The target is UPF0235 protein BWY60_00934, from unclassified Actinomycetota.

Target sequence: MEVEKIKLSIRPGAAENSVEGFFGDRIKIRIKARPEKGKANKELIAFISEKTGIPKKDIEIISGKTSNLKEIRVIKNSSASICSMLIACCNVVPDGLVPDKSLKR

Starting nanobody, numbered sequentially along its chain: QVQLVESGGGLAQAGGSLRLSCAASGRTFSIIATAWFRQPPGKEREFVAAGDWSDGKTYYADSVKGRFTISRDNAKNTVYLQMNSLKPEDTAVYYCAAAKYDEVDPYLVSLYWGQGTQVTVSS

Predicted starting complex, target first:
Amino acid sequence: MEVEKIKLSIRPGAAENSVEGFFGDRIKIRIKARPEKGKANKELIAFISEKTGIPKKDIEIISGKTSNLKEIRVIKNSSASICSMLIACCNVVPDGLVPDKSLKR
Amino acid sequence: QVQLVESGGGLAQAGGSLRLSCAASGRTFSIIATAWFRQPPGKEREFVAAGDWSDGKTYYADSVKGRFTISRDNAKNTVYLQMNSLKPEDTAVYYCAAAKYDEVDPYLVSLYWGQGTQVTVSS
Repeated sequence: MEVEKIKLSIRPGAAENSVEGFFGDRIKIRIKARPEKGKANKELIAFISEKTGIPKKDIEIISGKTSNLKEIRVIKNSSASICSMLIACCNVVPDGLVPDKSLKR
Repeated sequence: QVQLVESGGGLAQAGGSLRLSCAASGRTFSIIATAWFRQPPGKEREFVAAGDWSDGKTYYADSVKGRFTISRDNAKNTVYLQMNSLKPEDTAVYYCAAAKYDEVDPYLVSLYWGQGTQVTVSS
């Protein structure tokens, strides 16, 4: 079991969840939940779990629960960087079968 | 502390090639990932490519797949972005970023940014 901590900048009230870039040394994440206490935090944990495969119980907001500037702690079973996984999600369409013809160029 | 310096930018013709370099100096031992981002004129910074050096996996934005390649020369602490088949829409300031374990809190991953290098692709 290994631990990784990551600094985030959260933007609630978005149309969908996404990793949007950076704010200083923080990964900027848009969260579709309203900014009401607790709702955005639950959605953030769910989003991180979805993108990294880490169970929700192993993801904890350890700083900034009531702030857009948060720090999370992740308990992981592999050497792979959670930070690199989130970075790679930034404005990226997943690899694999792509039936969409929108990328005609 | 880590400092990143990009180089290799400049003016290119559509269809041409450029190779960007990101030289890391300082305490580079614990760098675990390196990425390239770009900021086109009037737009926000967007992801281009990343390498996870813990497992060797690489990632690319769909807009650059098959045209751009990220690589690392570990002996020189340098990461490269080979940019082929350049298009005018590749015009941007290109930034190198590194993810590194913090020196004070060994569980914290800290991000470091270079100053950027301009790439301009003319039609």

Every complex here is a computer model, and every binding outcome is a prediction drawn from it, not a measurement.

We begin by changing the binder's lysine 57 to glycine, glutamate 103 to aspartate and leucine 111 to phenylalanine. Only the leucine, in CDR3, has steady contacts, with the target's Phe22 and Asp25. The prediction is about level, so the starting design remains our template, the best so far. The new ring reaches the target's Phe22, Ile27, Cys83 and Ile87, but these contacts bring no net gain in this combination.

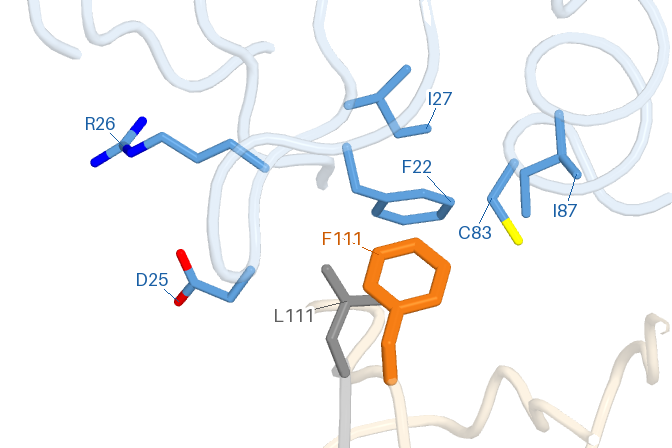
Leucine 111 to phenylalanine near the target's Phe22, Ile27, Cys83 and Ile87, with the old side chain gray, the new one orange and target residues blue. The close-ups each come from a single predicted structure, whose polar contacts are dashed; a bond that most other predictions lack is treated as absent in the text.

Next, leucine 108, which rests on the target's Lys5 and Lys7, goes to methionine, and leucine 111 goes to valine. This variant comes out behind in the prediction. Methionine adds the target's Ile6 and Glu71, while valine keeps only Phe22. The shorter valine may leave that hydrophobic surface poorly covered.

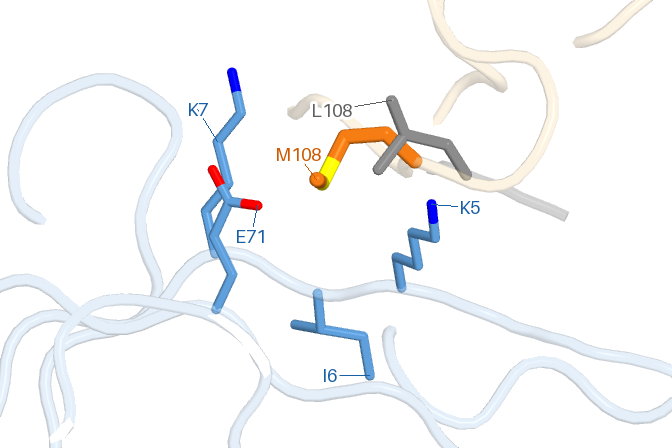
Leucine 108 to methionine beside the target's Lys5, Ile6, Lys7 and Glu71.

Now we take aspartate 52 to glycine and tyrosine 107 to proline. The aspartate, in CDR2, hydrogen-bonds to the target's Ser84; the tyrosine lies against Val3 and Lys5 and makes a backbone hydrogen bond with Lys5. The pair is expected to hurt badly, and no reliable complex emerges. Glycine has no side chain to bond with, and proline lacks the amide hydrogen used in strand pairing, so either could be responsible.

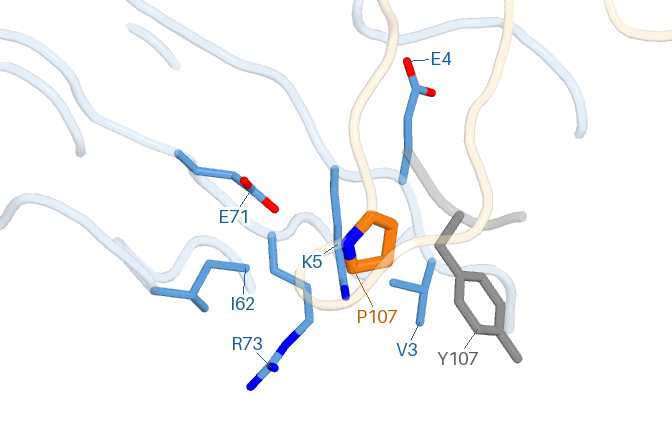
Tyrosine 107 to proline, overlaid on the template's pose near the target's Val3, Glu4 and Lys5.

In CDR1, alanine 33, which just grazes the target's Ser84, goes to valine, together with leucine 111 to phenylalanine at the target's Phe22 and Asp25. The variant is superior by the score, and both substitutions enter the template. Valine settles against the target's Cys83 and Ser84, and phenylalanine adds Ile27 and Cys83. They plausibly fill space around Cys83 together, although the binder's Ile32 loosens from the target's Ser81.

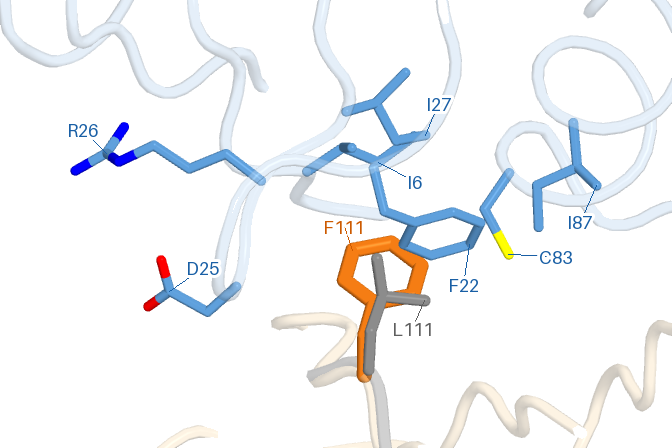
Leucine 111 to phenylalanine among the target's Phe22, Asp25, Ile27 and Cys83, with the old binder overlaid on the new pose.

On this template we try aspartate 52 to asparagine, tyrosine 107 to glutamine and phenylalanine 111 to tryptophan. The aspartate now bonds to the target's Ser81 backbone as well as Ser84, the tyrosine covers Val3 and Lys5, and the phenylalanine sits by Phe22 and Ile27. The prediction puts this variant far behind, with no trustworthy placement. Lost charge, a lost ring or excess bulk could each contribute.

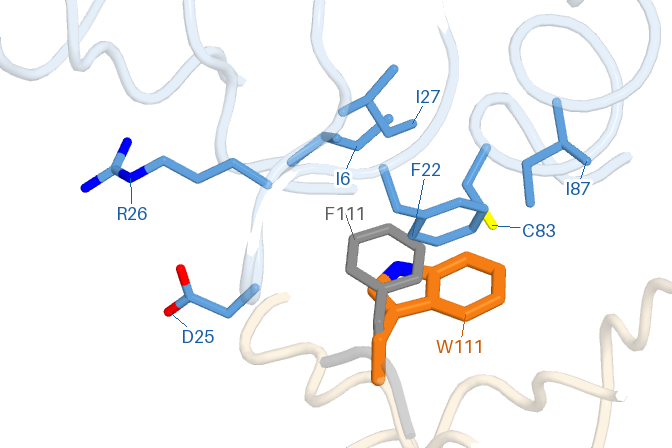
Phenylalanine 111 to tryptophan, overlaid on the template's pose by the target's Phe22, Ile27 and Cys83.

Consider serine 54 to glycine with serine 110 to lysine. The first serine hydrogen-bonds to the backbone of the target's Ser79, and the second has no lasting contact. These substitutions are expected to help, and both join the template. Glycine bonds to Ser79 through its own backbone, perhaps aided by its flexibility. Lysine forms a salt bridge with the target's Asp25, which may outweigh its closeness to the positive Lys7.

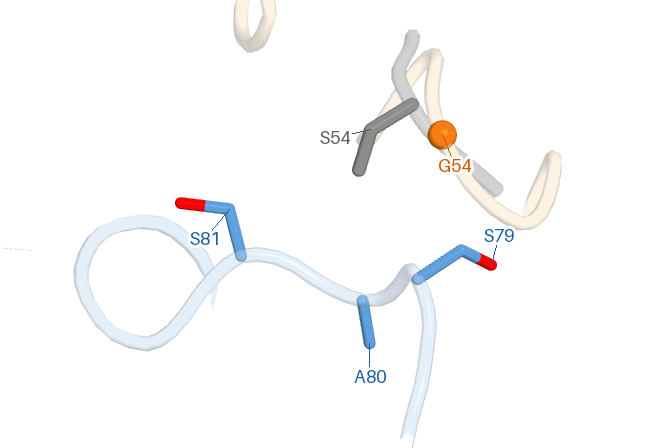
Serine 54 to glycine beside the target's Ser79, Ala80 and Ser81.

Then come isoleucine 32 to leucine, glycine 54 to alanine and tyrosine 59 to tryptophan. The isoleucine brushes the target's Ser81 and Cys83, the glycine bonds to Ser79, and the tyrosine leans on Ala88. By the score, the result is far inferior. Alanine touches Ser79 without the hydrogen bond, tryptophan spreads onto Ser84, and the binder's Val33 leaves Cys83. Added bulk may be unseating the binder from this helix.

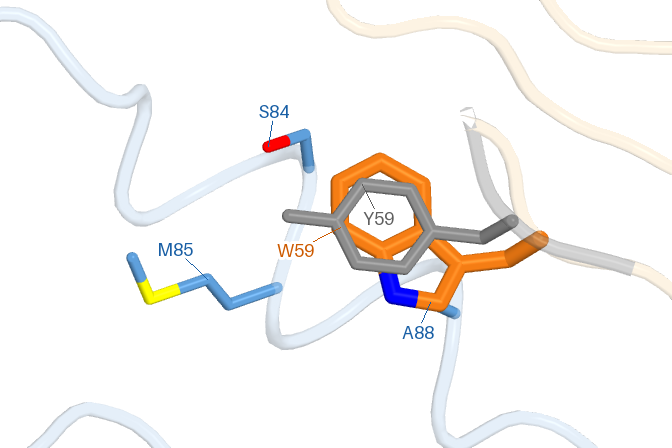
Tyrosine 59 to tryptophan by the target's Ser84, Met85 and Ala88.

We change aspartate 52 to serine, at the target's Ser81 and Ser84, and tyrosine 107 to tryptophan, at Val3 and Lys5. This variant falls well behind in the prediction. Tryptophan preserves the tyrosine's contacts, whereas serine hardly reaches either partner. That points to the missing aspartate hydrogen bonds, without clearing the tryptophan.

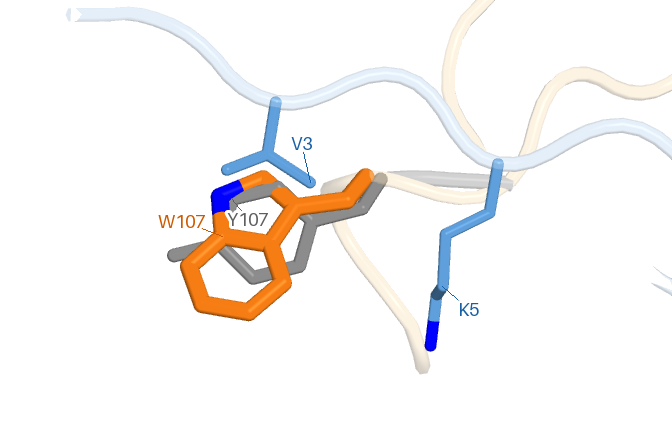
Tyrosine 107 to tryptophan against the target's Val3 and Lys5.

Tyrosine 59, on the target's Ala88, now goes to histidine, and leucine 108, on Lys5 and Lys7, to alanine. The combination is expected to hurt. Histidine still meets Ala88, but alanine only skims Lys5. The binder shifts, and its framework residues Phe37 and Phe47 lose the target's Ile87. Leucine may help hold the orientation by lying along the hydrocarbon stems of the lysines.

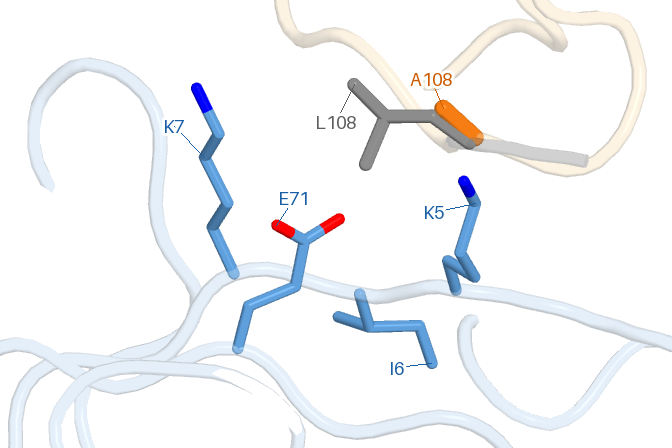
Leucine 108 to alanine near the target's Lys5 and Lys7.

Another variant takes isoleucine 32 to serine and phenylalanine 111 to valine. The isoleucine lightly touches the target's Ser81 and Cys83, and the phenylalanine spans Phe22, Asp25, Ile27 and Cys83. It proves much inferior by the score. Serine makes no stable contact, valine reaches neither Ile27 nor Cys83, and the binder's Val33 also loses Cys83. The hydrophobic patch is probably left underfilled.

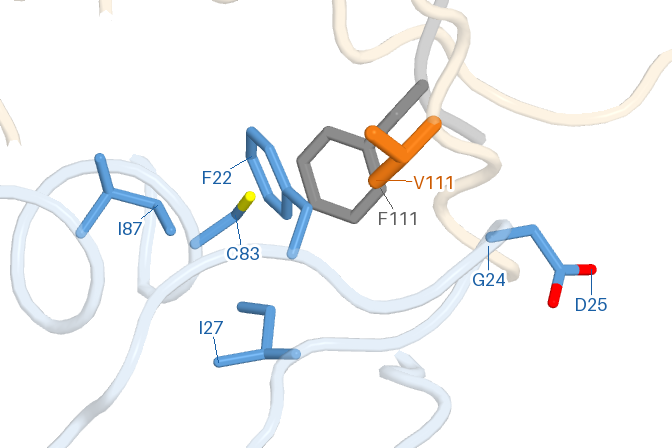
Phenylalanine 111 to valine near the target's Phe22, Asp25, Ile27 and Cys83.

Here we substitute leucine 108 to arginine, over the target's Lys5 and Lys7, and lysine 110 to histidine, at the salt bridge with Asp25. The pair comes out far behind in the prediction. Arginine gains a salt bridge with the target's Glu71 but brings positive charge close to Lys5, and histidine offers Asp25 only a hydrogen bond. The new bridge apparently cannot pay for the repulsion and lost contacts.

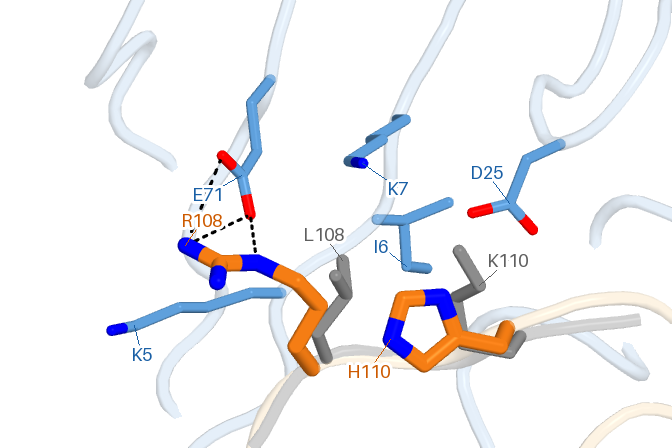
Leucine 108 to arginine and lysine 110 to histidine, with the target's Lys5, Lys7, Asp25 and Glu71.

We return to aspartate 52 to serine, at the target's Ser81 and Ser84, adding valine 109 to glycine. The valine contacts the target's Glu4, Ile6 and Cys83 and pairs with the Lys5 backbone. This is expected to hurt greatly, and the model finds no convincing pose. Beyond the loss of the aspartate, glycine removes packing and probably loosens the paired stretch of CDR3.

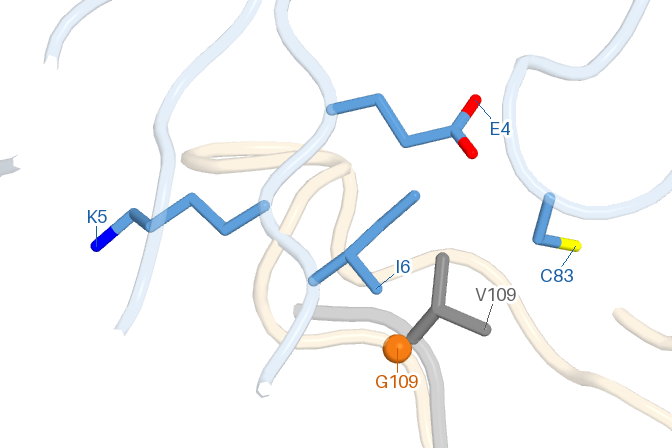
Valine 109 to glycine, overlaid on the template's pose by the target's Glu4, Lys5, Ile6 and Cys83.

Aspartate 52 to proline comes with phenylalanine 111 to tyrosine, altering the bonds to the target's Ser81 and Ser84 and the ring beside Ile27 and Cys83. The score makes this variant far inferior, and its placement is uncertain. Proline cannot reproduce the aspartate's side-chain bonds, and tyrosine may push a hydroxyl into nonpolar surroundings.

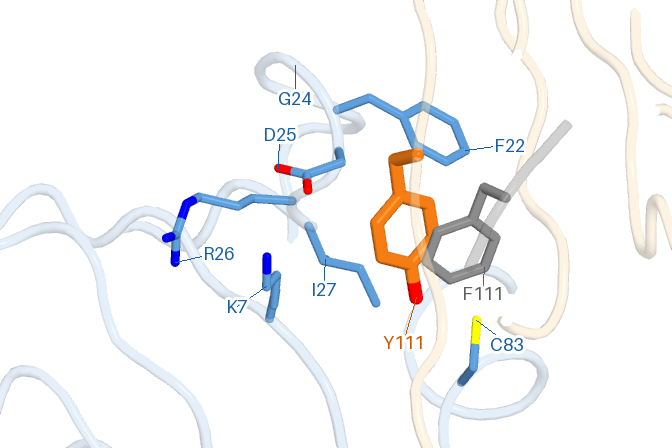
Phenylalanine 111 to tyrosine near the target's Phe22, Asp25, Ile27 and Cys83.

Now take isoleucine 32 to valine, aspartate 55 to lysine and tyrosine 59 to threonine. These residues respectively graze the target's Ser81 and Cys83, touch Ala80 and rest on Ala88. In the prediction, the variant trails by a wide margin. Lysine gains a hydrogen bond to the target's Ser79, but valine loses contact, threonine scarcely reaches Ala88, and the pose moves. The shortened side chains may give too little support along the helix.

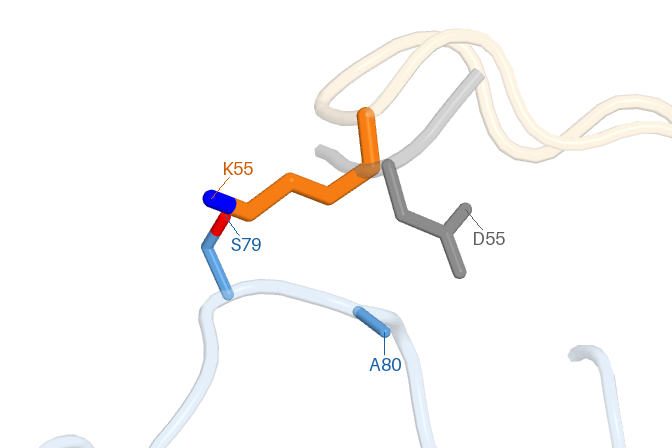
Aspartate 55 to lysine beside the target's Ser79 and Ala80.

We next combine aspartate 52 to tyrosine, tyrosine 101 to arginine and leucine 108 to serine. The original residues meet the target's Ser81 and Ser84, its Glu4, and its Lys5 and Lys7, respectively. The substitutions are expected to hurt severely, and no dependable complex forms in the model. A ring may not fit where the aspartate sits, and serine offers little to pack against the lysines.

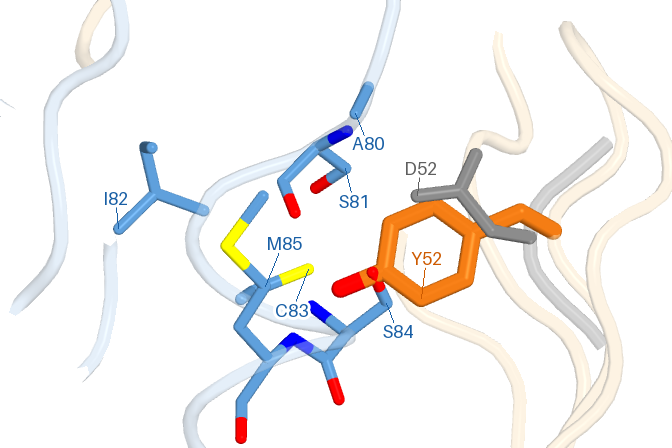
Aspartate 52 to tyrosine, overlaid on the template's pose near the target's Ala80, Ser81 and Ser84.

Valine 33, against the target's Cys83 and Ser84, goes to tyrosine, while tyrosine 107, against Val3 and Lys5, goes to glutamate. This variant is far inferior by the score and has no settled pose. Tyrosine could crowd the helix, and glutamate gives up aromatic packing, even though its charge might seem to suit Lys5.

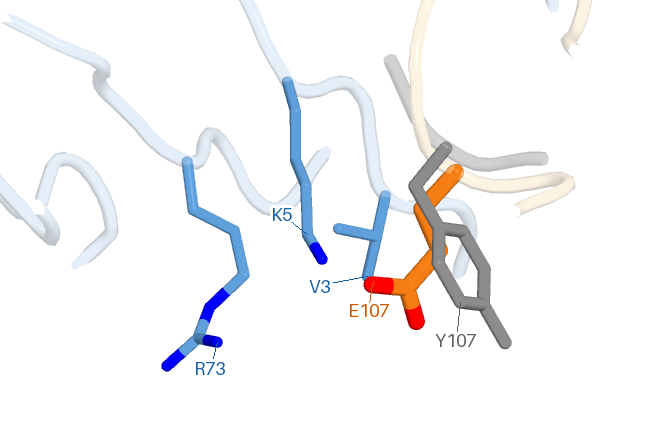
Tyrosine 107 to glutamate near the target's Val3, Lys5 and Arg73.

Then we try valine 33 to glutamine, aspartate 55 to tryptophan and phenylalanine 111 to tryptophan. The valine and phenylalanine share the target's Cys83, and the aspartate touches Ala80. The prediction leaves the variant a long way behind, without a credible binding mode. Every replacement is larger, so crowding is plausible, but we cannot assign it to one position.

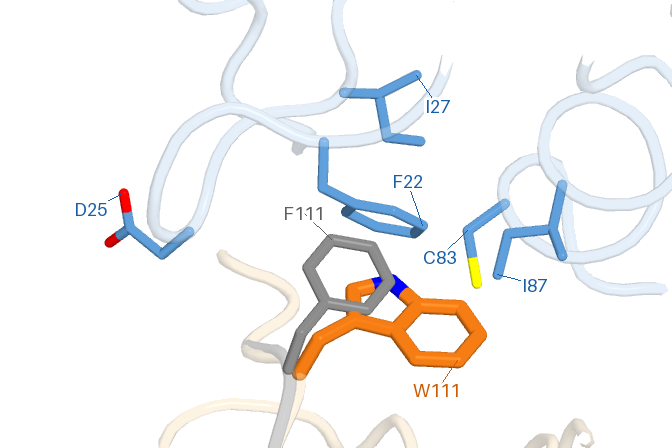
Phenylalanine 111 to tryptophan, overlaid on the template's pose among the target's Phe22, Ile27, Cys83 and Ile87.

Now we change aspartate 55 to serine, tyrosine 107 to phenylalanine and valine 109 to isoleucine. The aspartate touches the target's Ala80, the tyrosine Val3 and Lys5, and the valine Glu4, Ile6 and Cys83. The variant comes out ahead in the prediction and becomes the template. Serine meets both Ser79 and Ala80, and phenylalanine and isoleucine keep the backbone bonds to Lys5. Isoleucine no longer contacts the target's Ile6, but the binder's Phe111 now does. The fit may be snugger, though no single substitution can take the credit.

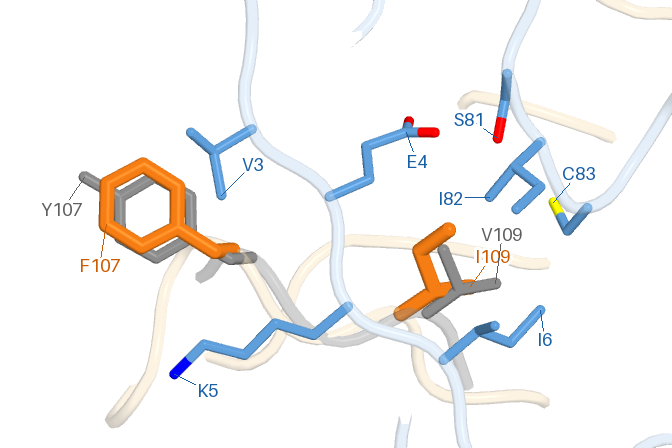
Valine 109 to isoleucine and tyrosine 107 to phenylalanine, with the target's Val3, Glu4, Lys5, Ile6 and Cys83.

This is the best design overall, far ahead of the start in the prediction and with a confidently modeled interface. It carries Val33, Gly54, Ser55, Phe107, Ile109, Lys110 and Phe111.

Final sequence: QVQLVESGGGLAQAGGSLRLSCAASGRTFSIIVTAWFRQPPGKEREFVAAGDWGSGKTYYADSVKGRFTISRDNAKNTVYLQMNSLKPEDTAVYYCAAAKYDEVDPFLIKFYWGQGTQVTVSS

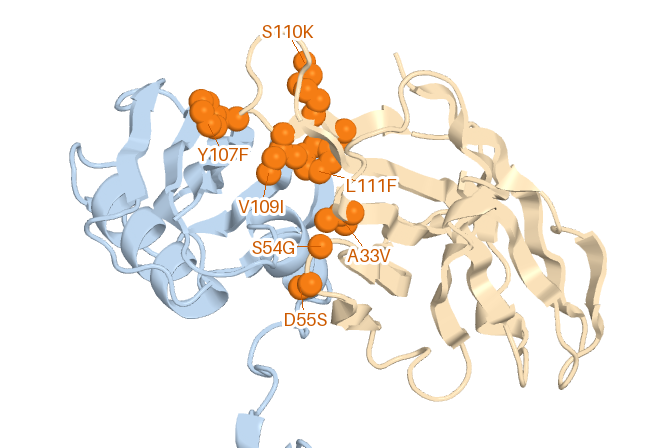
The final complex, with the target pale blue, the binder pale orange and side chains that differ from the start as orange spheres.

So what does this target want? The predictions favor a CDR3 that pairs with the backbone of the target's Lys5, with phenylalanine at binder position 107, leucine at 108 and a branched hydrophobic residue at 109. Phenylalanine at 111 covers the target's Ile6, Phe22, Ile27 and Cys83, while the framework's Phe37, Phe47 and Trp113 extend the nonpolar contact over Phe22 and the helix around Ile87. The binder's Tyr101 and Asp105 add polar links to the target's Glu4 and Lys5. Lysine at 110 accompanies a gain, although its salt bridge is not a steady feature of the final model.

Along the target's helix and the loop before it, the predictions favor a binder with compact valine at 33, small residues at 54 and 55, tyrosine at 59, and aspartate at 52 to bond with the target's Ser81 and Ser84. Every variant that replaces that aspartate falls far behind, though always alongside other substitutions. With the same caution, the predictions argue against large residues at 33, nonaromatic ones at 107, shortened or positive side chains at 108, and valine, tyrosine or tryptophan at 111.